# Mutating an antibody Fv against a TIGR01244 family phosphatase

The target is a TIGR01244 family phosphatase from Paracoccaceae.

Target sequence: MDCKKITPEISVAGQLRPQDVPQAHAMGFRSLICNRPDGEESNQPLFEDIERAAEISGMKAYDIPVSGGGVTEAHVKALAEIWDDLPKPVLLYCRSGARSATLVNAVLKAKRAG

Starting Fv, numbered sequentially along each chain: VH: EVKLEESGGGLVQPGGSMKLSCAASGFNFSFMSMDWVRQSPEKGLEWVAEIKPESDGYAIHYAESVKGRFTVSRDDSKSSVYLQMNSLRAEDTGIYYCSGDELEYWGQGTLVTVSA VL: QVVLTQSPGIMSASPGEKVTITCSASSSVEDMYWFQQKPGTSPKLWIYSNYLLYSGVPARFRGSGSGTSYSLTISRMEAEDAATYYCQQNDPDGITFGGGTKLEIK

The predicted pose of the binder on its target:
Amino acid sequence: MDCKKITPEISVAGQLRPQDVPQAHAMGFRSLICNRPDGEESNQPLFEDIERAAEISGMKAYDIPVSGGGVTEAHVKALAEIWDDLPKPVLLYCRSGARSATLVNAVLKAKRAG
Amino acid sequence: EVKLEESGGGLVQPGGSMKLSCAASGFNFSFMSMDWVRQSPEKGLEWVAEIKPESDGYAIHYAESVKGRFTVSRDDSKSSVYLQMNSLRAEDTGIYYCSGDELEYWGQGTLVTVSA
Amino acid sequence: QVVLTQSPGIMSASPGEKVTITCSASSSVEDMYWFQQKPGTSPKLWIYSNYLLYSGVPARFRGSGSGTSYSLTISRMEAEDAATYYCQQNDPDGITFGGGTKLEIK
């Protein structure tokens, strides 16, 4: 799978499939965050199926869905609230990775300011 | 496969009106923000308008250059976005693109020519 | 609204040369985007979030910068890289593009 590294602890990717989850664990990731709402495209894997594959692989999976309307302050707050307890390295994903990258950068900025 | 197809362009006189349409397929349109972006040789790419999905209350934003003259709308049941252009000016001439999912998807464009 | 100024407006490069295109912002930008456009085609998202390459973009491309100063670099120019490149940012009051940089192959 094609991952883009933001920091040593944080990477983003496009849509994962359940079969990608064991590979993510083998690459060293310890948690997954889905930033894509279920139902955007036909044949899109449900978050539930990714979450189940993560559990089998011994990883934590969370969903913070960000619609095509973009990242909001509510999304940033939601991720920031779990950030310190989130097992790292973390892999965040959406359709292309772009929403996930925006969200992470906003959270990192907020934590530097506070 | 996501497809965006613009239509409704053509020749119009200054002060006239025109309505552009963009039909989308290959994704659940109700989740997507939709944008209009135009292009001319003199100005390059210029963002025109955005209409956000239902989850964001269908919020609308316009470029200052078109505010008060253009109206963007959407019909999720038809997977379509529209641009009503009024009080057209020569500087509105260009190729108008429909774009989706924060400018990640683009149609092929429709030409609007505003000329006497 | 944030004004994006690209430099140069037009440039040429030989195959294998390093290319740098700049984008200056009138105020601080958190996330800069870059688009590639070839004649007769729609723009394509090329770089997102300052430096992340969109899917299918060759590794010779690099985005960099922060604040008000951003650049797109091609480590070794290829003929297929000849295109116009636009920077783009998201302002709370709207989206703006740079004026574009036309990159030609020598």

All structures and binding outcomes here are computed predictions, not measurements.

## Step 1: Heavy-chain G26H/N28Y

The starting Fv is our first reference, the design to beat. In CDR-H1, Gly26 grazes the target's Glu41, while Asn28 hydrogen-bonds to the Gly39 and Glu40 backbone and packs against Glu40. In which direction does G26H/N28Y push predicted binding?

Result: Sharply downward. No reliable pose emerges. Two large rings may be too much beside this target loop.

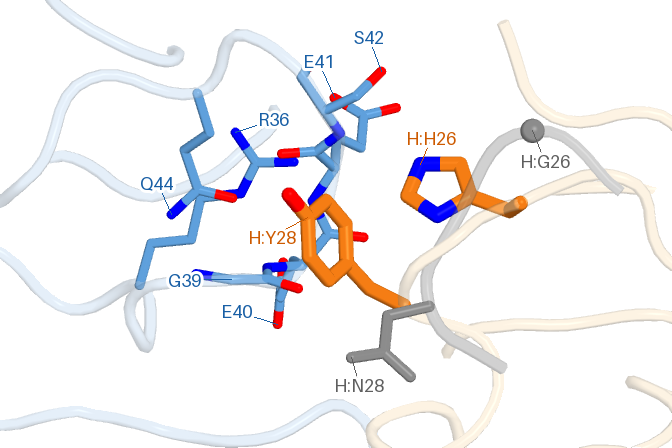
Heavy-chain G26H/N28Y overlaid on the reference pose near target Gly39, Glu40 and Glu41, with old side chains gray, new ones orange and target residues blue. Only one of the repeated predictions is pictured each time, with dashes for its possible hydrogen bonds; the text goes by what most predictions agree on, which may be fewer bonds.

## Step 2: Heavy-chain E104Q, light-chain Y54Q

Glu104 in CDR-H3 forms a salt bridge with the target's Arg95 and a hydrogen bond with Ser96. Tyr54 in CDR-L2 rests against Ser96. Suppose a colleague expects these mutations to weaken binding: does the prediction agree?

Result: Yes, by a wide margin. Gln104 hydrogen-bonds to both partners but has no charge, and Gln54 makes no lasting contact. The lost salt bridge is a plausible cause, though either mutation could contribute.

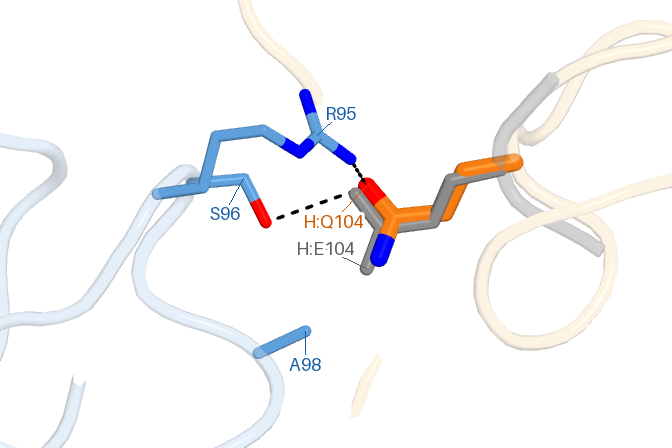
Heavy-chain E104Q beside target Arg95 and Ser96.

## Step 3: Light-chain L53H/Y54F

In CDR-L2, Leu53 hydrogen-bonds through its backbone to the target's Lys4, and Tyr54 packs against Ser96. Does L53H/Y54F improve predicted recognition?

Result: No, recognition worsens. Phe54 preserves the packing, but His53 only brushes Lys4, suggesting that the missing hydrogen bond matters.

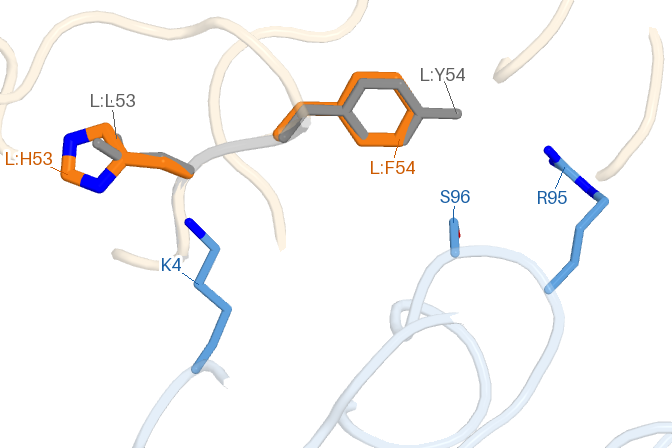
Light-chain L53H/Y54F near target Lys4 and Ser96.

## Step 4: Heavy-chain N28G, light-chain Y54I

Asn28 holds the target's Gly39 and Glu40, and Tyr54 lies against Ser96. Which way does modelled binding move with glycine and isoleucine in their places?

Result: Far downward, with no dependable pose. Glycine offers no side chain for bonding or packing and may loosen CDR-H1, although Ile54 could share the blame.

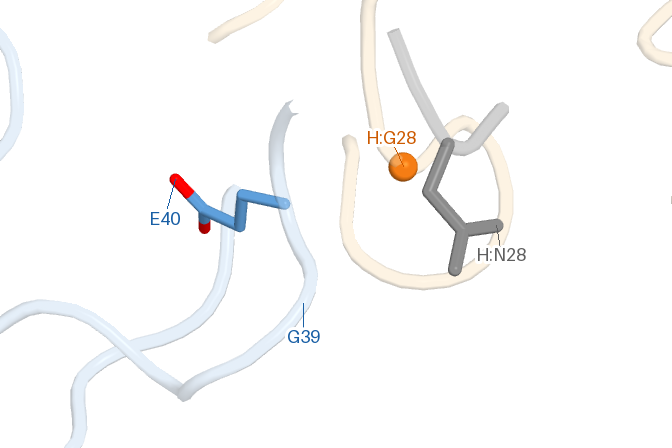
Heavy-chain N28G near target Gly39 and Glu40.

## Step 5: Heavy-chain S33N, light-chain E30Y

Ser33 in CDR-H1 skims the target's Gly68 and Gly69. Glu30 in CDR-L1 packs against Lys109 and forms a salt bridge with it. Is it true that this variant is predicted to bind more poorly than the reference?

Result: Yes, much more poorly. Asn33 packs against both glycines, and Tyr30 against Lys109 without the salt bridge. Light-chain Leu52 gains contact with target Lys4, while Tyr54 leaves Ser96. These exchanges do not readily explain so large a drop.

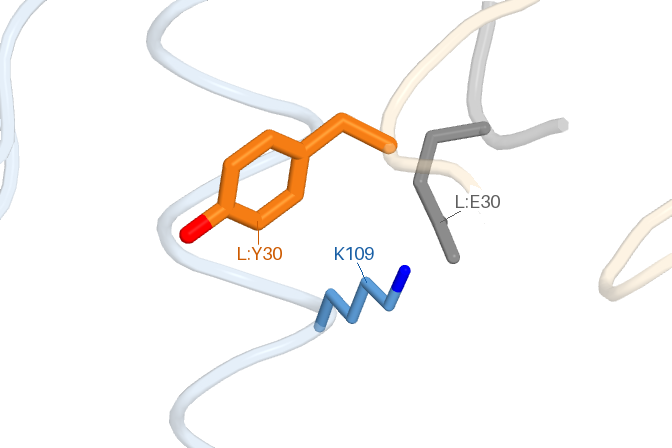
Light-chain E30Y beside target Lys109.

## Step 6: Heavy-chain N28F, light-chain S49N

Asn28 bonds to the target's Gly39 and Glu40. Ser49 in CDR-L2 lightly touches Ala101, Thr102 and Asn105 on a target helix. Do these mutations confer better recognition in the prediction?

Result: No, it becomes far worse, and the pose is uncertain. Tyrosine, glycine and phenylalanine at heavy-chain position 28 have each accompanied a large loss. Asparagine's compact amide probably suits the exposed target backbone, though none of these mutations is tested alone.

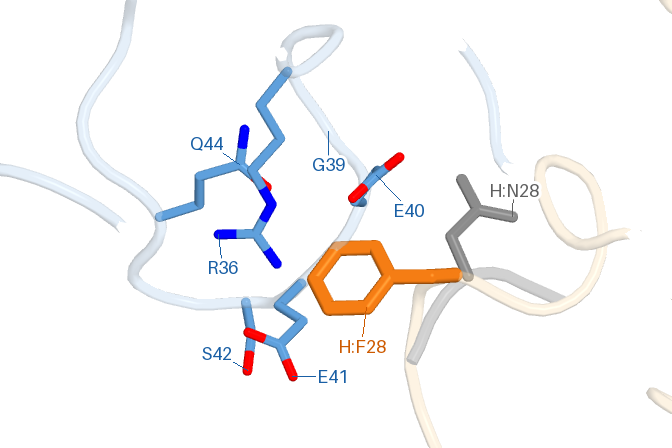
Heavy-chain N28F overlaid on the reference pose near target Gly39, Glu40 and Glu41.

## Step 7: Heavy-chain M32K/P53H

Met32 in CDR-H1 has no stable target contact, while Pro53 in CDR-H2 packs against the target's Gly68 and Gly69. Where does M32K/P53H take predicted binding?

Result: Steeply down. The Fv cannot be placed with confidence. Losing proline's rigid ring may reshape CDR-H2, and lysine may bring positive charge too near the target's Arg99.

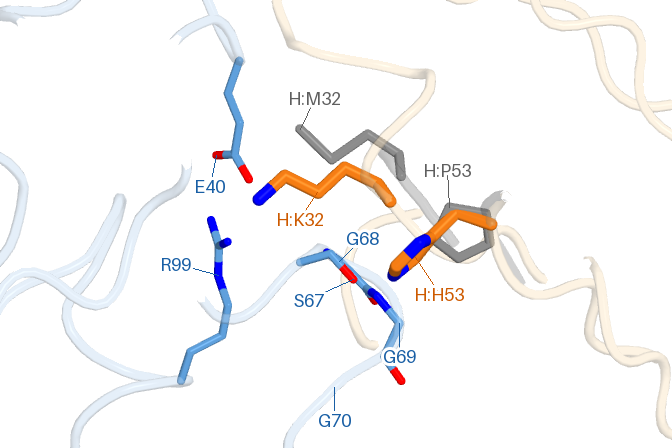
Heavy-chain M32K/P53H overlaid on the reference pose near target Glu40, Gly68, Gly69 and Arg99.

## Step 8: Light-chain D31T/S49A

Asp31 in CDR-L1 hydrogen-bonds to the target's Asn105, and Ser49 grazes the same helix. Would a colleague be right to expect weaker modelled binding from D31T/S49A?

Result: Yes, far weaker. Thr31 hardly reaches Asn105, and Ala49 only brushes Ala101 and Asn105. Giving up a hydrogen bond with no packing in return may account for the loss.

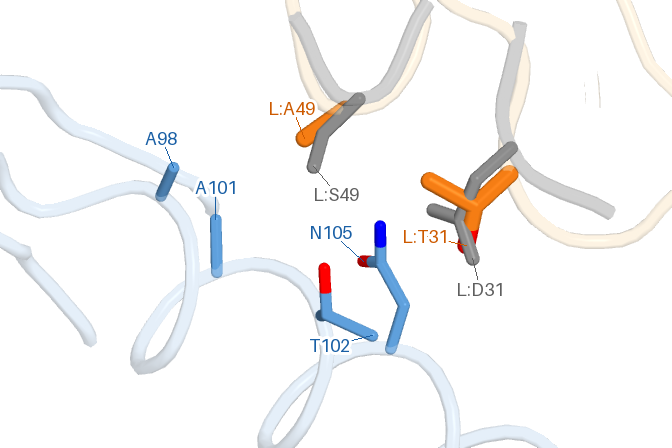
Light-chain D31T/S49A beside target Ala101, Thr102 and Asn105.

## Step 9: Heavy-chain S55L, light-chain L53D

Ser55 in CDR-H2 hydrogen-bonds to the target's Ser67, and the Leu53 backbone bonds to Lys4. Is recognition predicted to improve with leucine and aspartate here?

Result: No, it deteriorates greatly, leaving no trustworthy pose. Aspartate might seem a natural partner for Lys4, but the existing bond uses the binder's backbone, which leucine may help to position. Leu55 also lacks serine's hydroxyl.

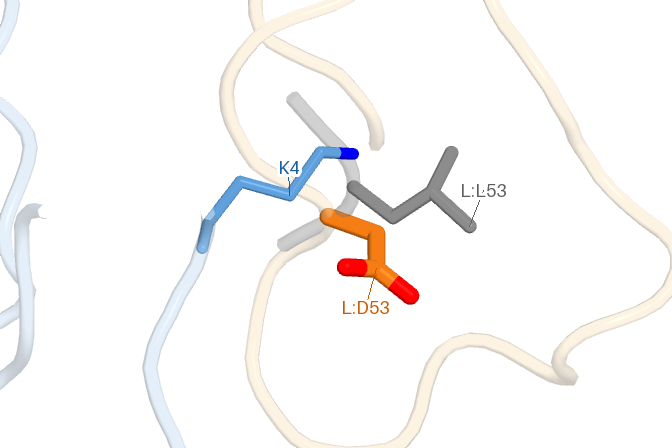
Light-chain L53D near target Lys4.

## Step 10: Light-chain Y48K/Y51W

The framework residue Tyr48 packs against the target's Gly97, Ala98 and Ala101. Tyr51 in CDR-L2 just reaches Lys5 and Ile6. In which direction do these mutations shift computed binding?

Result: Strongly downward, and no pose is convincing. A flexible, charged lysine is probably a poor substitute for a flat ring over glycine and alanines. Tryptophan's bulk may add to the trouble.

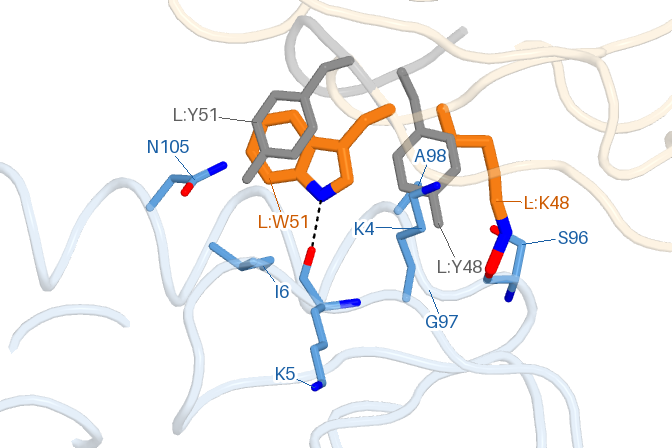
Light-chain Y48K/Y51W near target Lys5, Ile6, Gly97 and Ala98.

## Step 11: Heavy-chain M32Y, light-chain D31L

Met32 makes no persistent contact, and Asp31 hydrogen-bonds to the target's Asn105. Is a colleague who expects poorer binding borne out by the prediction?

Result: No, predicted binding is stronger, and this variant becomes the reference. Tyr32 hydrogen-bonds to target Glu40 and packs against Glu40 and Gly68. Leu31 trades the hydrogen bond for packing against Thr102 and Asn105. Heavy-chain Ser33 gains a backbone bond to target Gly68, while Pro53 loses its packing there. Tyrosine seems to bridge two target loops and leucine to cover more helix, but their contributions cannot be separated.

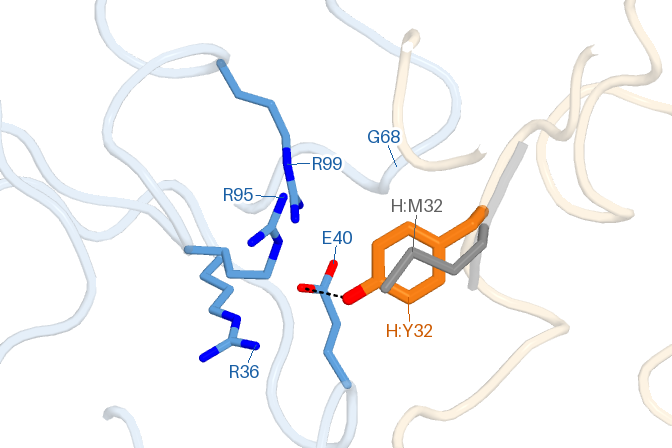
Heavy-chain M32Y near target Glu40 and Gly68.

## Step 12: Heavy-chain F27Y, light-chain L53W

In the new reference, Phe27 in CDR-H1 only skims the target's Glu40 and Glu41. Leu53 keeps its backbone bond to Lys4. Does this pair enhance predicted recognition?

Result: No, it falls a long way, with no reliable pose. This is the third replacement of Leu53 to accompany a loss, hinting that leucine supports the local loop shape. An effect of the Tyr27 hydroxyl cannot be excluded.

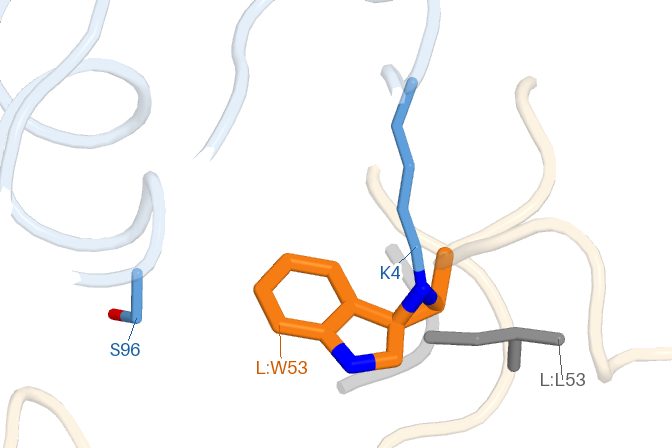
Light-chain L53W near target Lys4 and Ser96.

## Step 13: Heavy-chain D56Q, light-chain E30F

Asp56 in CDR-H2 lightly touches the target's Ser67, Gly69 and Thr72. Glu30 packs and pairs its charge with Lys109. Which way do these mutations push predicted binding?

Result: Upward, and both join the reference. Gln56 hydrogen-bonds to the backbone of target Gly69 and Gly70 and packs against Gly69. Phe30 spreads across Asn105, Ala106 and Lys109. Heavy-chain Phe31 adds backbone bonds to target Ser67 and Gly69, and heavy-chain Glu102 packs against Gly70.

Glutamine is longer than aspartate and can donate hydrogen bonds, which probably suits this glycine-rich loop. The Lys109 salt bridge appears dispensable, so the loss in step 5 may reflect Asn33, tyrosine's hydroxyl or the different background.

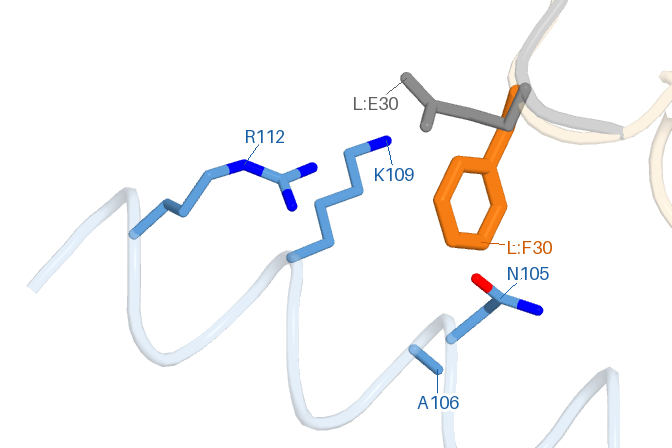
Light-chain E30F beside target Asn105, Ala106 and Lys109.

## Step 14: Heavy-chain G26K, light-chain L31Y

Gly26 grazes the target's Glu41, and Leu31 packs against Thr102 and Asn105. Is it fair to expect weaker modelled binding from this variant?

Result: Yes, much weaker. Lys26 still scarcely touches Glu41. Tyr31 keeps the packing and adds hydrogen bonds to the Thr102 and Ala106 backbone, but light-chain Phe30 loses target Ala106 and Tyr33 loses its bond to Thr102. The larger ring may displace its neighbors, or CDR-H1 may need its glycine.

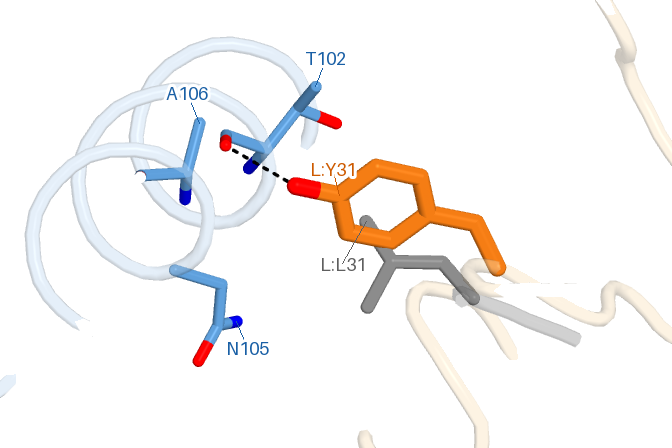
Light-chain L31Y beside target Thr102, Asn105 and Ala106.

## Step 15: Heavy-chain S55E, light-chain Y54M

Ser55 now barely reaches the target's Ser67, while Tyr54 packs against Ser96. Does recognition improve in the prediction?

Result: No, it is about the same, and the reference stays. Glu55 hydrogen-bonds to Ser67, while Met54 only brushes Lys4 and Ser96. Heavy-chain Gln56 stops packing against target Gly69, and light-chain Tyr51 loses a bond that it makes to the target's Ile6 backbone in the reference. Gains and losses may cancel.

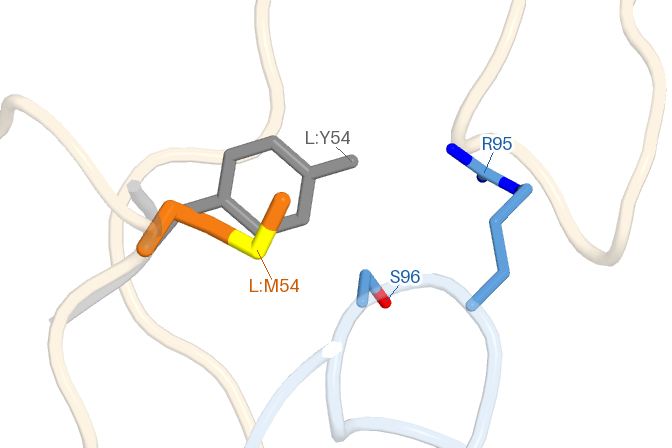
Light-chain Y54M near target Arg95 and Ser96.

## Step 16: Heavy-chain F29L, light-chain Y54M

Phe29 in CDR-H1 has no steady hold on the target, and Tyr54 rests against Ser96. Where does this pairing move predicted binding?

Result: Essentially nowhere, and neither mutation is kept. Leu29 also makes no lasting contact, and Met54 again skims Lys4 and Ser96. Heavy-chain Tyr105 gains a hydrogen bond to target Glu41. Heavy-chain Asn28 and Gln56 and light-chain Tyr51 lose theirs to target Gly39, Gly70 and Ile6, respectively. Two even outcomes with Met54 suggest that the ring at this position is not essential.

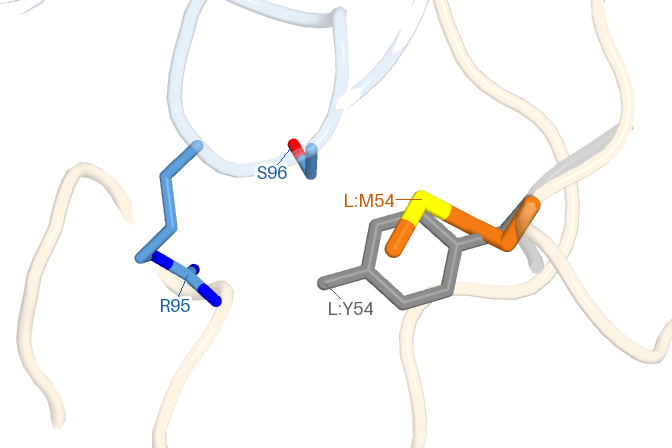
Light-chain Y54M, from the variant with heavy-chain F29L, near target Arg95 and Ser96.

## Step 17: Heavy-chain Y32R/D101S

Tyr32 links the target's Glu40 and Gly68. Asp101 in CDR-H3 forms salt bridges with the target's Arg95 and Arg99. If a colleague says Y32R/D101S binds more poorly, does the prediction concur?

Result: Yes, the drop is large and the pose uncertain. The pair removes a negative charge and adds a positive one near two target arginines, which probably makes the site repulsive.

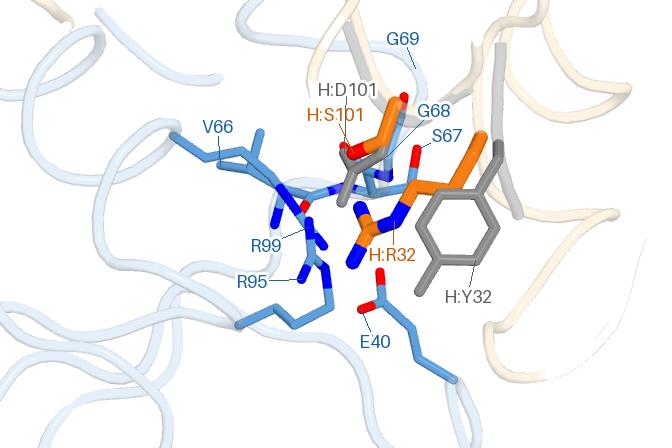
Heavy-chain Y32R/D101S overlaid on the reference pose near target Glu40, Gly68, Arg95 and Arg99.

## Step 18: Heavy-chain S55R, light-chain Y33W

Ser55 grazes the target's Ser67, and Tyr33 in CDR-L1 hydrogen-bonds to Thr102. Do these mutations bring better predicted recognition?

Result: No, it is far worse, and no credible pose is found. Tryptophan lacks the hydroxyl that presumably makes the Thr102 bond, and arginine may fit poorly beside Ser67.

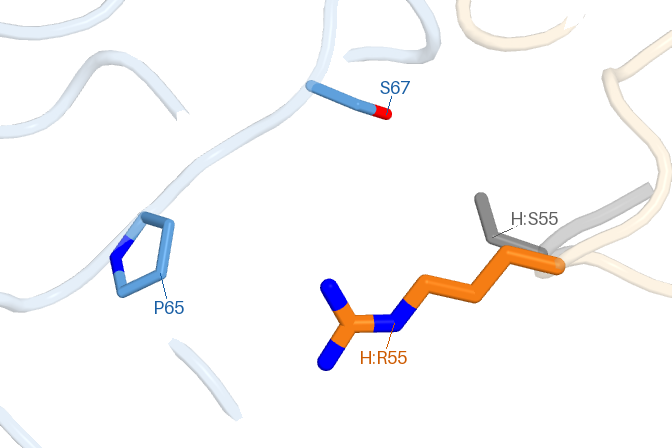
Heavy-chain S55R overlaid on the reference pose near target Pro65 and Ser67.

## What this target wants from a binder

The best design is the reference from step 13, carrying heavy-chain M32Y/D56Q and light-chain E30F/D31L. It is predicted to bind far better than the starting Fv, with a confidently modelled interface.

Final sequence: VH: EVKLEESGGGLVQPGGSMKLSCAASGFNFSFYSMDWVRQSPEKGLEWVAEIKPESQGYAIHYAESVKGRFTVSRDDSKSSVYLQMNSLRAEDTGIYYCSGDELEYWGQGTLVTVSA VL: QVVLTQSPGIMSASPGEKVTITCSASSSVFLMYWFQQKPGTSPKLWIYSNYLLYSGVPARFRGSGSGTSYSLTISRMEAEDAATYYCQQNDPDGITFGGGTKLEIK

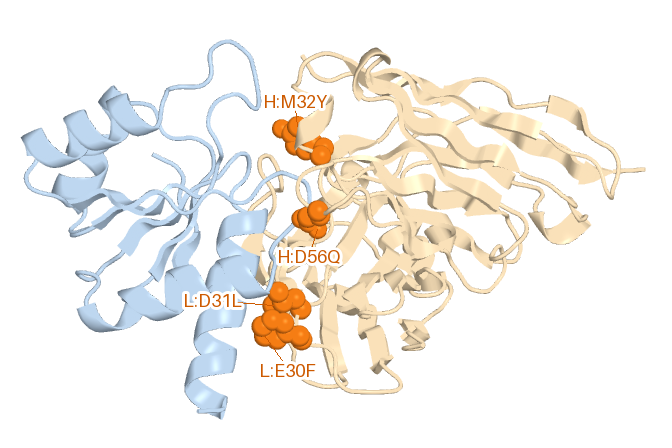
The whole final complex, with the target pale blue, the binder pale orange and side chains that differ from the start as orange spheres.

Because the mutations come in pairs, preferences at single positions are inferences. On the heavy chain, the predictions favor acidic Asp101 and Glu104 facing the target's Arg95 and Arg99, with Tyr105 packed against Arg95. The target loops around Glu40 and Gly69 suit hydrogen-bonding side chains, namely Asn28, Tyr32, Lys52 and Gln56, supported by packing from Phe31 and Pro53.

On the light chain, the predictions favor covering the target helix from Ala98 to Lys109 with nonpolar Phe30 and Leu31 and the ring of Tyr48, while Tyr33 bonds to Thr102. Leu53 is best retained near the target's Lys4, whereas position 54 tolerates methionine.

The predictions disfavor neutralizing heavy-chain Asp101 or Glu104, placing a positive charge at heavy-chain position 32, and replacing heavy-chain Gly26 or Asn28. They also discourage larger rings at light-chain positions 31 and 33, since even added hydrogen bonds can come at the expense of neighboring contacts.